User: An aspartate sits in a loop between two cysteines on my target, a cyanovirin-N domain-containing protein from Valsaceae. How does this antibody Fv meet it?

Target: MTFLNSEMKVIYILGLLTSLLVGQAATTSDFSKTCDEIKVGDEGSSVQAKCTTKTPMGSPWVCTKLDLNKCLGSESGRLVAKDGGDFTKMCDTCGESGPLVLGCQCWTGAYFPDGSLIYNYTEFKLDDVVGNEDGYLKCFDNVAPKATGCD

Starting design: VH: EVQLVESGGGLVKPGGSLRLSCAASGFTFLPDKMNWVRQAPGKGLEWVGRILSVDGIYPTDYAAPVKGRFTISRDDSKNTLYLQMNSLKSEDTAVYYCTTKDGPSDTYTFEAYWGQGTLVTVSS VL: QSVLTQPPSVSGAPGQRVTISCTGSSSFIGGRFYIYWYQQLPGTAPKLIIYGNSKRPSGVPDRFSASKSGPSASLAITGLQAEDEADYYCQSDLYGLRSGEVFGTGTKVTVL

The predicted pose of the binder on its target:
């Protein structure tokens, strides 16, 4: 599908700027380096993992589950890192499309000539926004609670 | 405690109009993605259309047989979904359901919610 | 219009396994879609029993299972019970050039 309206072309630049900012945030991402048993759940709206702690009093791991609506939004049919972005408002059929890559069909904000909505397939690498804070999954200032679904 | 209830069904002649309502209770806010699905007597399920709620914008999409005749709207202040049906035909005779796969906005569970349906009969 | 085709009926004795196929036409676009399954008991609204191709909502017994391979999906009911007698529908979302939800043609399960 190569047909796009001009409104969609204007907005795609924001993804590039987000990538540059993430490259400078060295300590709040890359949860996959310190978390195991990573599961993308609830039709792609959550991620659960067992994550290492820095102060291992008791268990050295915490089972934790993060609501990805606190971490991701959708802009012009593209998944982007966005604090409280509520991406599931615009995105459907979300799930893990590769190792720690979330894939979704997201509404572009545009319509076909017959009035139906134009969706775009988009992917987001979860390591670019999800980190581990002392055993708890985190994105931005959102720290996930303990969960019970880890084995 | 979460419930969807359809109302407004009844008997109408071909070419007539009818407005269905779907009241949501147990939700703090009407779910962002709401669908209408219909089922003709003795037949299968057929998707009618969908409305989204995206930052004050309410995009809609419709199945081909109803496009141009049916309009979905919502009033989030009343937690109510609407289906305006115009130019009704006998093939529109069905039980109409409102449905969503979204839970209350403060829960994180995957469930589907359906009302019990309201019957629309289009007959001379 | 896209269609998901199911057998009109299947039957089995109590305790047996039945399977229901759900096959999409080659006109599906995008190829990335999930299959949902609904159970509809007589006189009631449909109930979701499978989402995301193979996952069960809370409260759905594990004797219900499902899988998807390419344009085809299958629901299996093992340990068939009298209360499983119902109509079953698969459903998918379409993507790409055409959005919308598509229900399968429906399958009546009869418990002998």
């Amino acid at each position: 599908m190569t047909f796009l309206n001009s409104e969609m072309k204007v907005i795609y630049i924001l993804g590039l700027l987000t990538s540059l900012l993430v490259g400078q945030a060295a300590t709040t991402s890359d949860f996959s380096k310190t978390c195991d048993e990573i599961k993308v759940g609830d039709e792609g709206s959550s991620v659960q993992a067992k994550c290492t702690t820095k102060t291992p009093m008791g268990s050295p791991w915490v089972c934790t589950k993060l609501d990805l609506n606190k971490c991701l939004g959708s802009e012009s049919g593209r998944l982007v890192a966005k604090d409280g972005g509520d991406f599931t408002k615009m995105c459907d059929t979300c799930g893990e499309s590769g190792p720690l890559v979330l894939g979704c069909q997201c509404w572009t904000g545009a319509y076909f000539p017959d009035g139906s909505l134009i969706y775009n397939y988009t992917e987001f690498k979860l390591d670019d926004v999800v980190g581990n804070e002392d055993g708890y999954l985190k994105c931005f200032d959102n720290v996930a609670p303990k969960a019970t679904g880890c084995d | 405690e979460v419930q969807l209830v359809e109302s407004g069904g009844g008997l109408v002649k071909p070419g007539g109009s009818l407005r269905l309502s779907c009241a949501a209770s147990g939700f703090t806010f009407l779910p962002d993605k709401m669908n209408w699905v219909r089922q003709a007597p003795g037949k299968g399920l057929e998707w009618v259309g969908r409305i989204l709620s995206v930052d004050g914008i309410y995009p809609t999409d419709y199945a081909a047989p109803v496009k141009g005749r049916f309009t979905i709207s919502r009033d989030d202040s009343k937690n109510t979904l609407y289906l305006q049906m115009n130019s009704l035909k006998s093939e529109d005779t069905a039980v109409y359901y409102c449905t969503t796969k979204d839970g209350p906005s403060d829960t994180y569970t995957f469930e589907a919610y359906w009302g019990q349906g309201t019957l629309v009969t289009v007959s001379s | 219009q896209s269609v998901l085709t199911q057998p009109p009926s299947v039957s089995g004795a109590p305790g047996q396994r039945v399977t229901i196929s759900c096959t999409g036409s080659s006109s599906f676009i995008g190829g990335r879609f999930y299959i949902y399954w609904y159970q509809q008991l007589p006189g009631t609204a449909p109930k979701l029993i499978i989402y995301g191709n193979s996952k069960r909502p809370s409260g759905v017994p594990d004797r219900f299972s499902a899988s998807k391979s390419g344009p085809s999906a299958s629901l299996a009911i093992t340990g068939l019970q009298a209360e499983d007698e119902a109509d079953y529908y698969c459903q998918s979302d379409l993507y790409g050039l055409r959005s919308g939800e598509v229900f399968g043609t429906g399958t009546k399960v009869t418990v002998l």

Expert: The structures here are modelled, so read every effect on binding as a prediction, not a measurement. Numbering runs sequentially along each chain, and antibody residues are marked heavy or light.

That aspartate, target D92, forms salt bridges with heavy K33 and R50. Light Y34 and Y36 lie against target E43, light Y95 hydrogen-bonds to target T93, and heavy K67 and light R98 pair with target D114.

User: What does light Y51F+L97I+S99I do?

Expert: It is predicted to be harmless, with no clear gain. Light F51 sits more firmly against target E43 than the tyrosine, light I97 keeps the contact with target F112, and light I99 reaches target D92 as well as Y119. The starting design remains the reference, the best design so far.

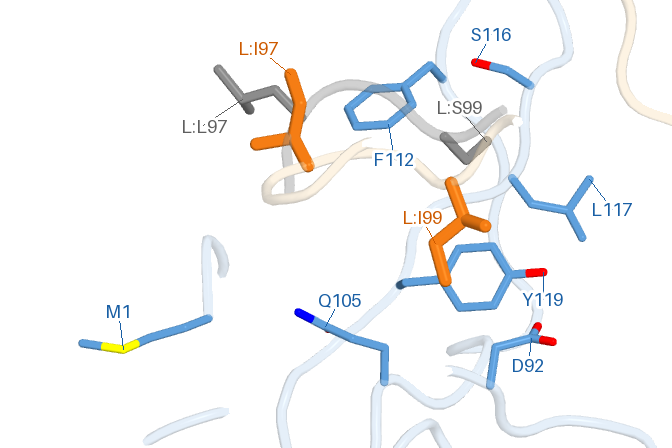
Light L97I+S99I near target D92, F112 and Y119, with old side chains gray, new ones orange and target residues blue. Throughout, dashed lines are the polar contacts of just the one model drawn; the discussion ignores those that don't recur across predictions.

User: What about heavy P104Y with light L97I+E101W?

Expert: The modelled interface improves, and this variant becomes the reference. In CDR-H3, heavy Y104 grazes target S45 and D67, where proline has no lasting contact. Light I97 loosens on target F112, and light position 101 stays out of contact. Heavy K67 and light S99 gain hydrogen bonds to the backbone of target D114 and L117, respectively, but the substituted residues' own contacts explain little.

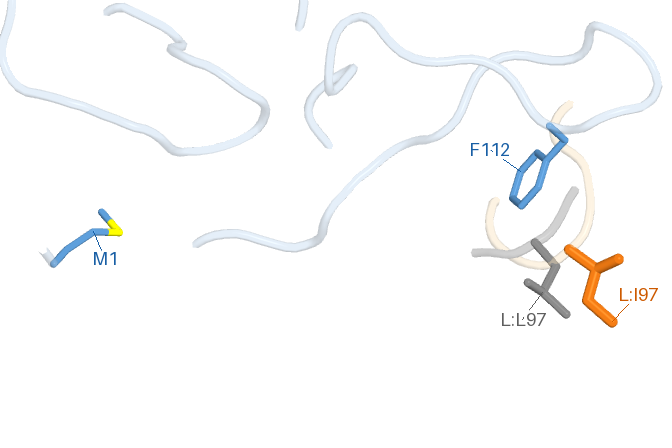
Light L97I beside target F112.

User: And heavy G103Y+Y108F?

Expert: This pair is predicted to be helpful and is carried forward. Where glycine offers no side chain, heavy Y103 lies against target D42 and S45 and hydrogen-bonds to D42. Heavy F108 keeps the tyrosine's contacts with target K65 and D67 and adds S46 and L66. Between them, heavy S105 gains hydrogen bonds to target D67 and N69. CDR-H3 seems better seated, though neither substitution can take the credit alone.

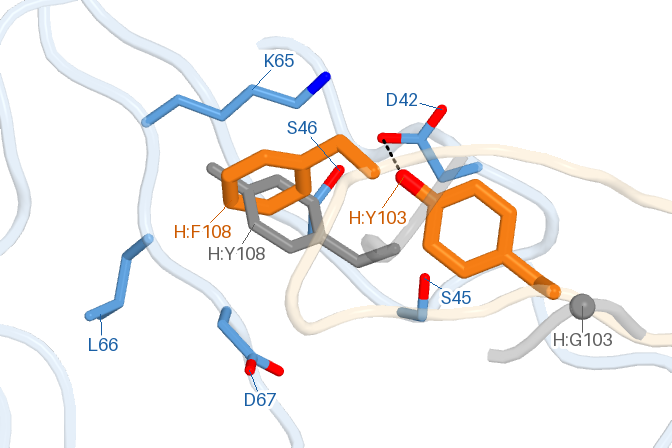
Heavy G103Y+Y108F among target D42, S45, S46, K65, L66 and D67.

User: How does light Y34D+G52N fare?

Expert: The modelled interface deteriorates. Light Y34, in CDR-L1, covers target E43, T93 and C94. Aspartate keeps only the T93 packing and puts a negative charge beside E43, probably causing repulsion. Light N52 also loses the glycine's backbone hydrogen bond to that glutamate.

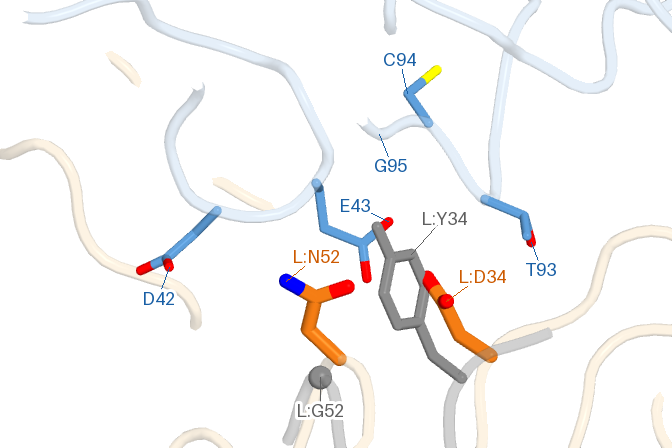
Light Y34D+G52N near target D42, E43, T93 and C94.

User: What happens with heavy R50F+S105D?

Expert: It is predicted to be very harmful, and the antibody cannot be placed reliably. In the reference, heavy R50 only skims target L117 and Y119, while heavy S105 bonds to target D67 and N69. An aspartate facing D67 could be repelled, but that is inferred from the old contacts alone.

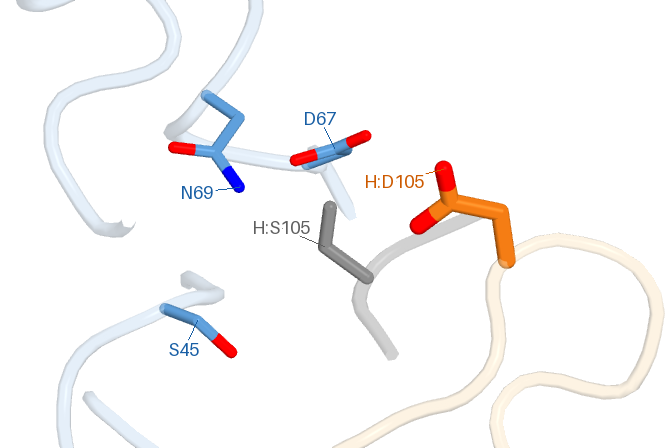
Heavy S105D overlaid on the reference pose, near target S45, D67 and N69.

User: And heavy R50Y+Y103F with light Y36D?

Expert: The modelled interface deteriorates sharply, leaving no dependable pose. Heavy F103 lacks the hydroxyl that probably bonds to target D42, and light D36 puts an acid in place of a tyrosine bonded to target E43. Either could matter, as could replacing heavy R50 again.

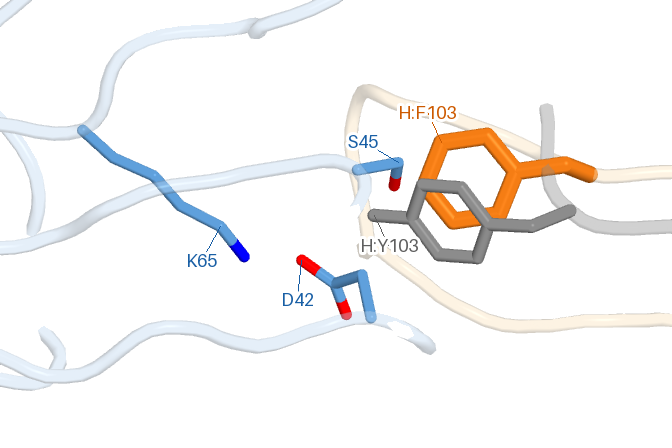
Heavy Y103F superimposed on the reference pose, with target D42, S45 and K65.

User: What comes of heavy F108Q with light Y34N+G96M?

Expert: The modelled interface holds about level, so the reference stays. Heavy Q108 trades the ring's broad packing for a bond from its backbone to target K65. Light N34 keeps contact with target T93 and C94 and hydrogen-bonds to E43, suggesting that a neutral amide suits this spot better than an acid. Light M96 loses the glycine's faint contacts. Gains and losses may cancel.

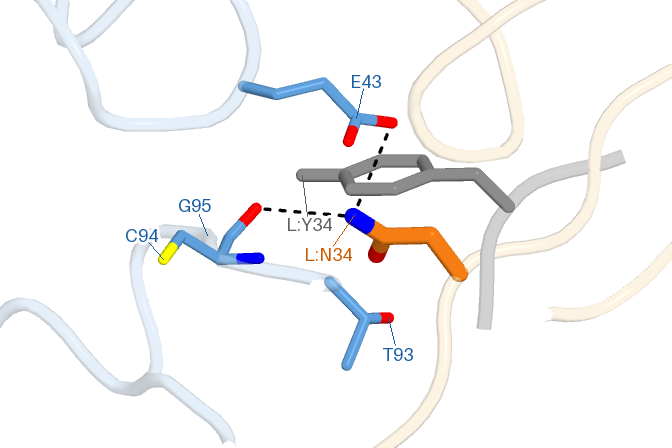
Light Y34N beside target E43, T93, C94 and G95.

User: How about heavy F108L with light R32F+I97L?

Expert: This combination is predicted to be harmful. Light R32 hydrogen-bonds to target S97 and the backbone of T93, G95, E96 and G103. A phenyl ring cannot donate such bonds and simply rests on target T93 and Y121, a plausible cause of the loss. Heavy L108 also keeps only target D67 from the old packing, while light L97 settles against target F112.

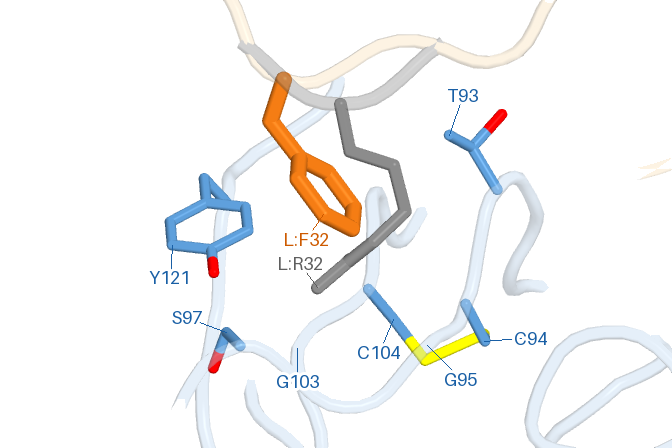
Light R32F among target T93, G95, S97, G103 and Y121.

User: What is the effect of heavy L52M+Y103G+F108Y?

Expert: The modelled interface deteriorates greatly. Heavy G103 gives up target D42 and S45, heavy Y108 leaves the target's K65 strand, and heavy S105 loses its hydrogen bonds. Heavy M52, like the leucine, makes only glancing contacts. Undoing the earlier CDR-H3 pair appears to unseat that loop, though the methionine may contribute.

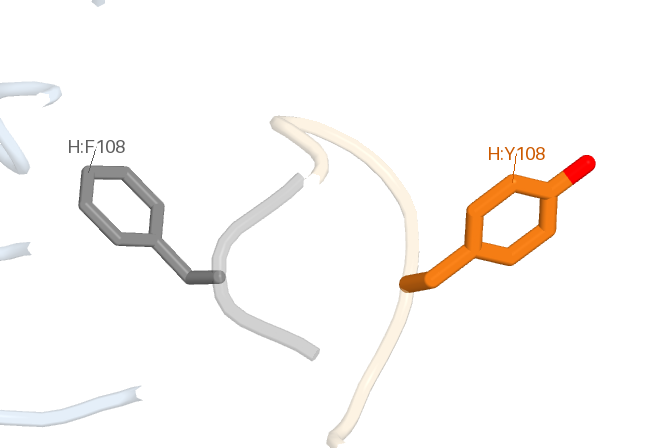
Heavy F108Y with the reference laid onto the variant's pose, and no target residue near enough to draw.

User: And heavy P59D+S105N?

Expert: The pair is predicted to be severely harmful, with no trustworthy pose to inspect. In the reference, heavy P59 in CDR-H2 nestles against target W107 and Y111, an aromatic surface unlikely to welcome a charge. Asparagine may also be too long to reproduce the bonds from heavy S105 to target D67 and N69.

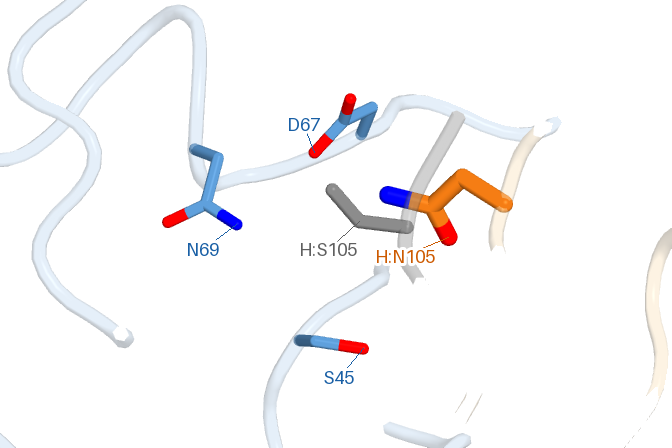
Heavy S105N placed on the reference pose, beside target S45, D67 and N69.

User: What does heavy F108A with light F33W do?

Expert: Here the modelled interface deteriorates. Heavy A108 no longer reaches target S46, K65, L66 or D67, presumably because a methyl group is too short, and heavy S105 loses its bond to target N69. Despite its bulk, light W33 only brushes target T93, as the phenylalanine does.

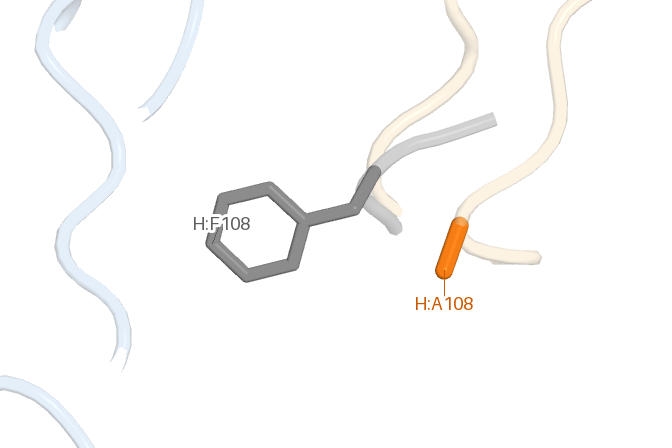
Heavy F108A with the reference overlaid on the variant's pose, and no target residue within drawing range.

User: How does heavy L52N+F110L compare?

Expert: It is predicted to be strongly harmful. Heavy L110 keeps little of the ring's contact with target E43, and heavy N52 remains marginal near target L117. Heavy S105 loses its bonds to target D67 and N69, while heavy R50 regains its salt bridge to target D92. A shift in CDR-H3 may explain why such modest local changes cost so much.

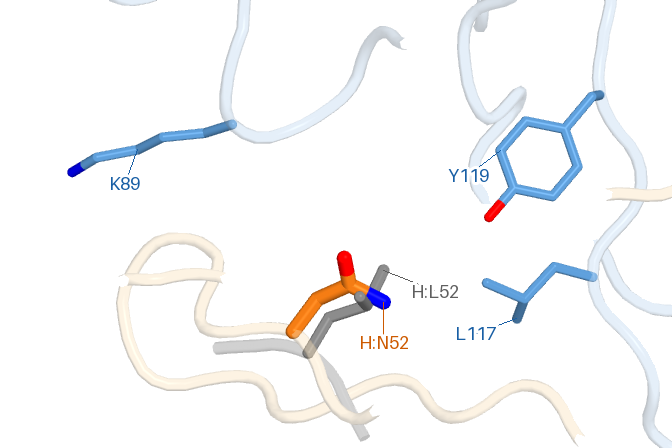
Heavy L52N near target K89, L117 and Y119.

User: What about heavy F108L with light F33V?

Expert: The modelled interface improves, making this the new reference. Heavy L108 covers less than the phenylalanine, but it holds target K65 and D67 and bonds to K65 through its backbone. Light V33 drops a faint contact with target T93. Elsewhere, heavy Y103 bonds to target D67, and heavy D32 and K33 close on target K89. Heavy F108L also appears in a harmful variant, so its companions evidently matter.

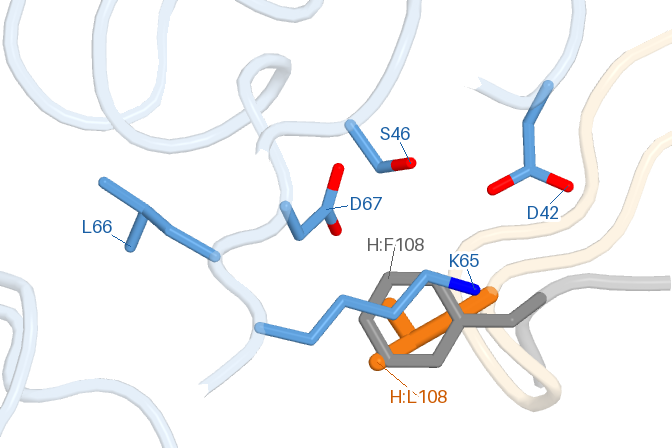
Heavy F108L among target D42, S46, K65, L66 and D67.

User: And light R32N+Y95R+R98T?

Expert: The modelled interface deteriorates steeply. Light N32 meets target Y121 instead of bonding to the backbone around G95. In CDR-L3, light R95 loses the tyrosine's bond to target T93 and most of its packing, and light T98 gives up the salt bridge to target D114. The cost of each loss cannot be separated.

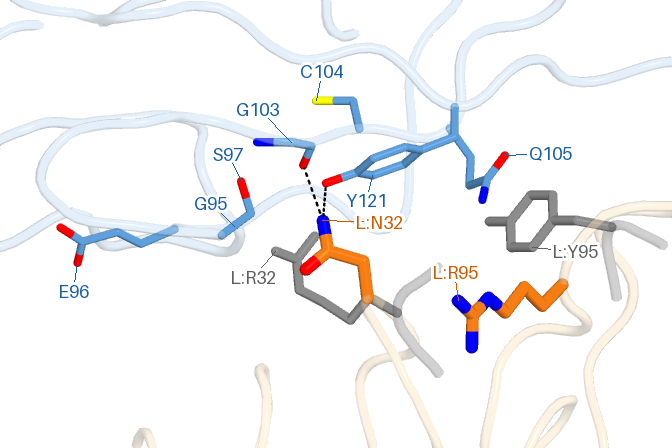
Light R32N+Y95R near target G95, E96, G103, Q105 and Y121.

User: What happens with heavy S53Y+T109N+F110R?

Expert: These substitutions are predicted to be harmful. Heavy R110 gains a salt bridge to target E43 but loses the ring's contact with D42, and heavy Y103 loses its hold on target D42, S45 and D67. Heavy Y53 still only grazes target K89, and heavy N109 drops a slight contact with target D42. The new charge pair seems not to repay the lost packing.

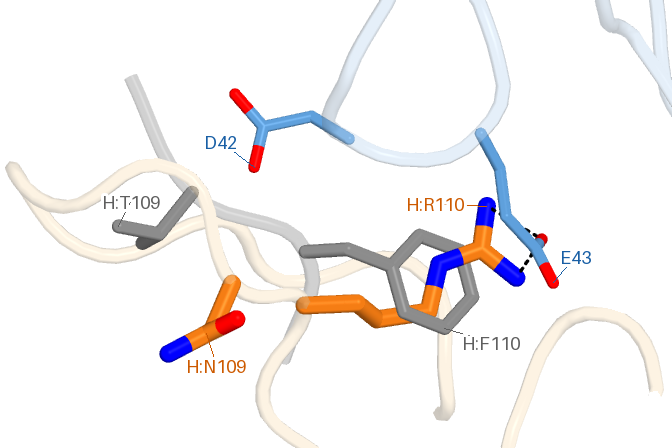
Heavy T109N+F110R beside target D42 and E43.

User: Which design is best overall?

Expert: The one carrying heavy G103Y+P104Y+Y108L and light F33V+L97I+E101W. It is predicted to be far better than the start, with a confidently modelled interface.

Final design: VH: EVQLVESGGGLVKPGGSLRLSCAASGFTFLPDKMNWVRQAPGKGLEWVGRILSVDGIYPTDYAAPVKGRFTISRDDSKNTLYLQMNSLKSEDTAVYYCTTKDYYSDTLTFEAYWGQGTLVTVSS VL: QSVLTQPPSVSGAPGQRVTISCTGSSSFIGGRVYIYWYQQLPGTAPKLIIYGNSKRPSGVPDRFSASKSGPSASLAITGLQAEDEADYYCQSDLYGIRSGWVFGTGTKVTVL

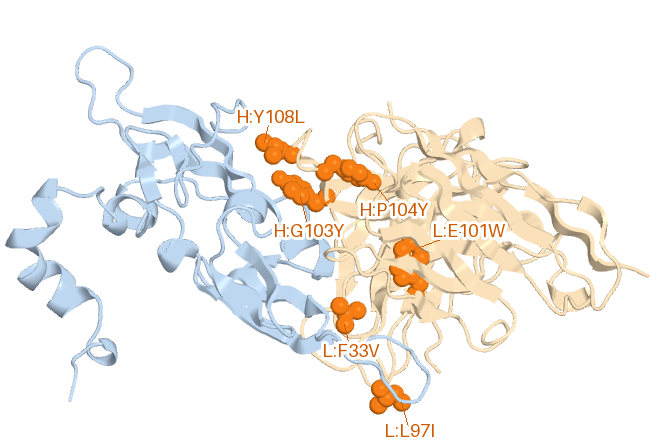
The whole final complex, with the target pale blue, the antibody pale orange and side chains changed from the start as orange spheres.

User: What does this target want from a binder?

Expert: The predictions favor CDR-H3 seated across target D42, E43, K65 and D67. That means tyrosine at heavy 103, a small hydrogen-bonding serine at heavy 105 and phenylalanine at heavy 110. Heavy 108 accepts leucine, phenylalanine or glutamine in suitable company.

They also favor keeping positive side chains: heavy K33 at target D92, light R98 at target D114, and light R32 along the backbone around target G95. Neutral hydrogen-bonding residues suit target E43 and T93, with tyrosine at light 36 and 95, and tyrosine or asparagine at light 34.

They disfavor acids facing target E43, D67 or W107, cutting heavy 103 or 108 down to a tiny residue, and aromatic replacements for heavy R50. Every variant combines substitutions, so these preferences for single positions remain inferences.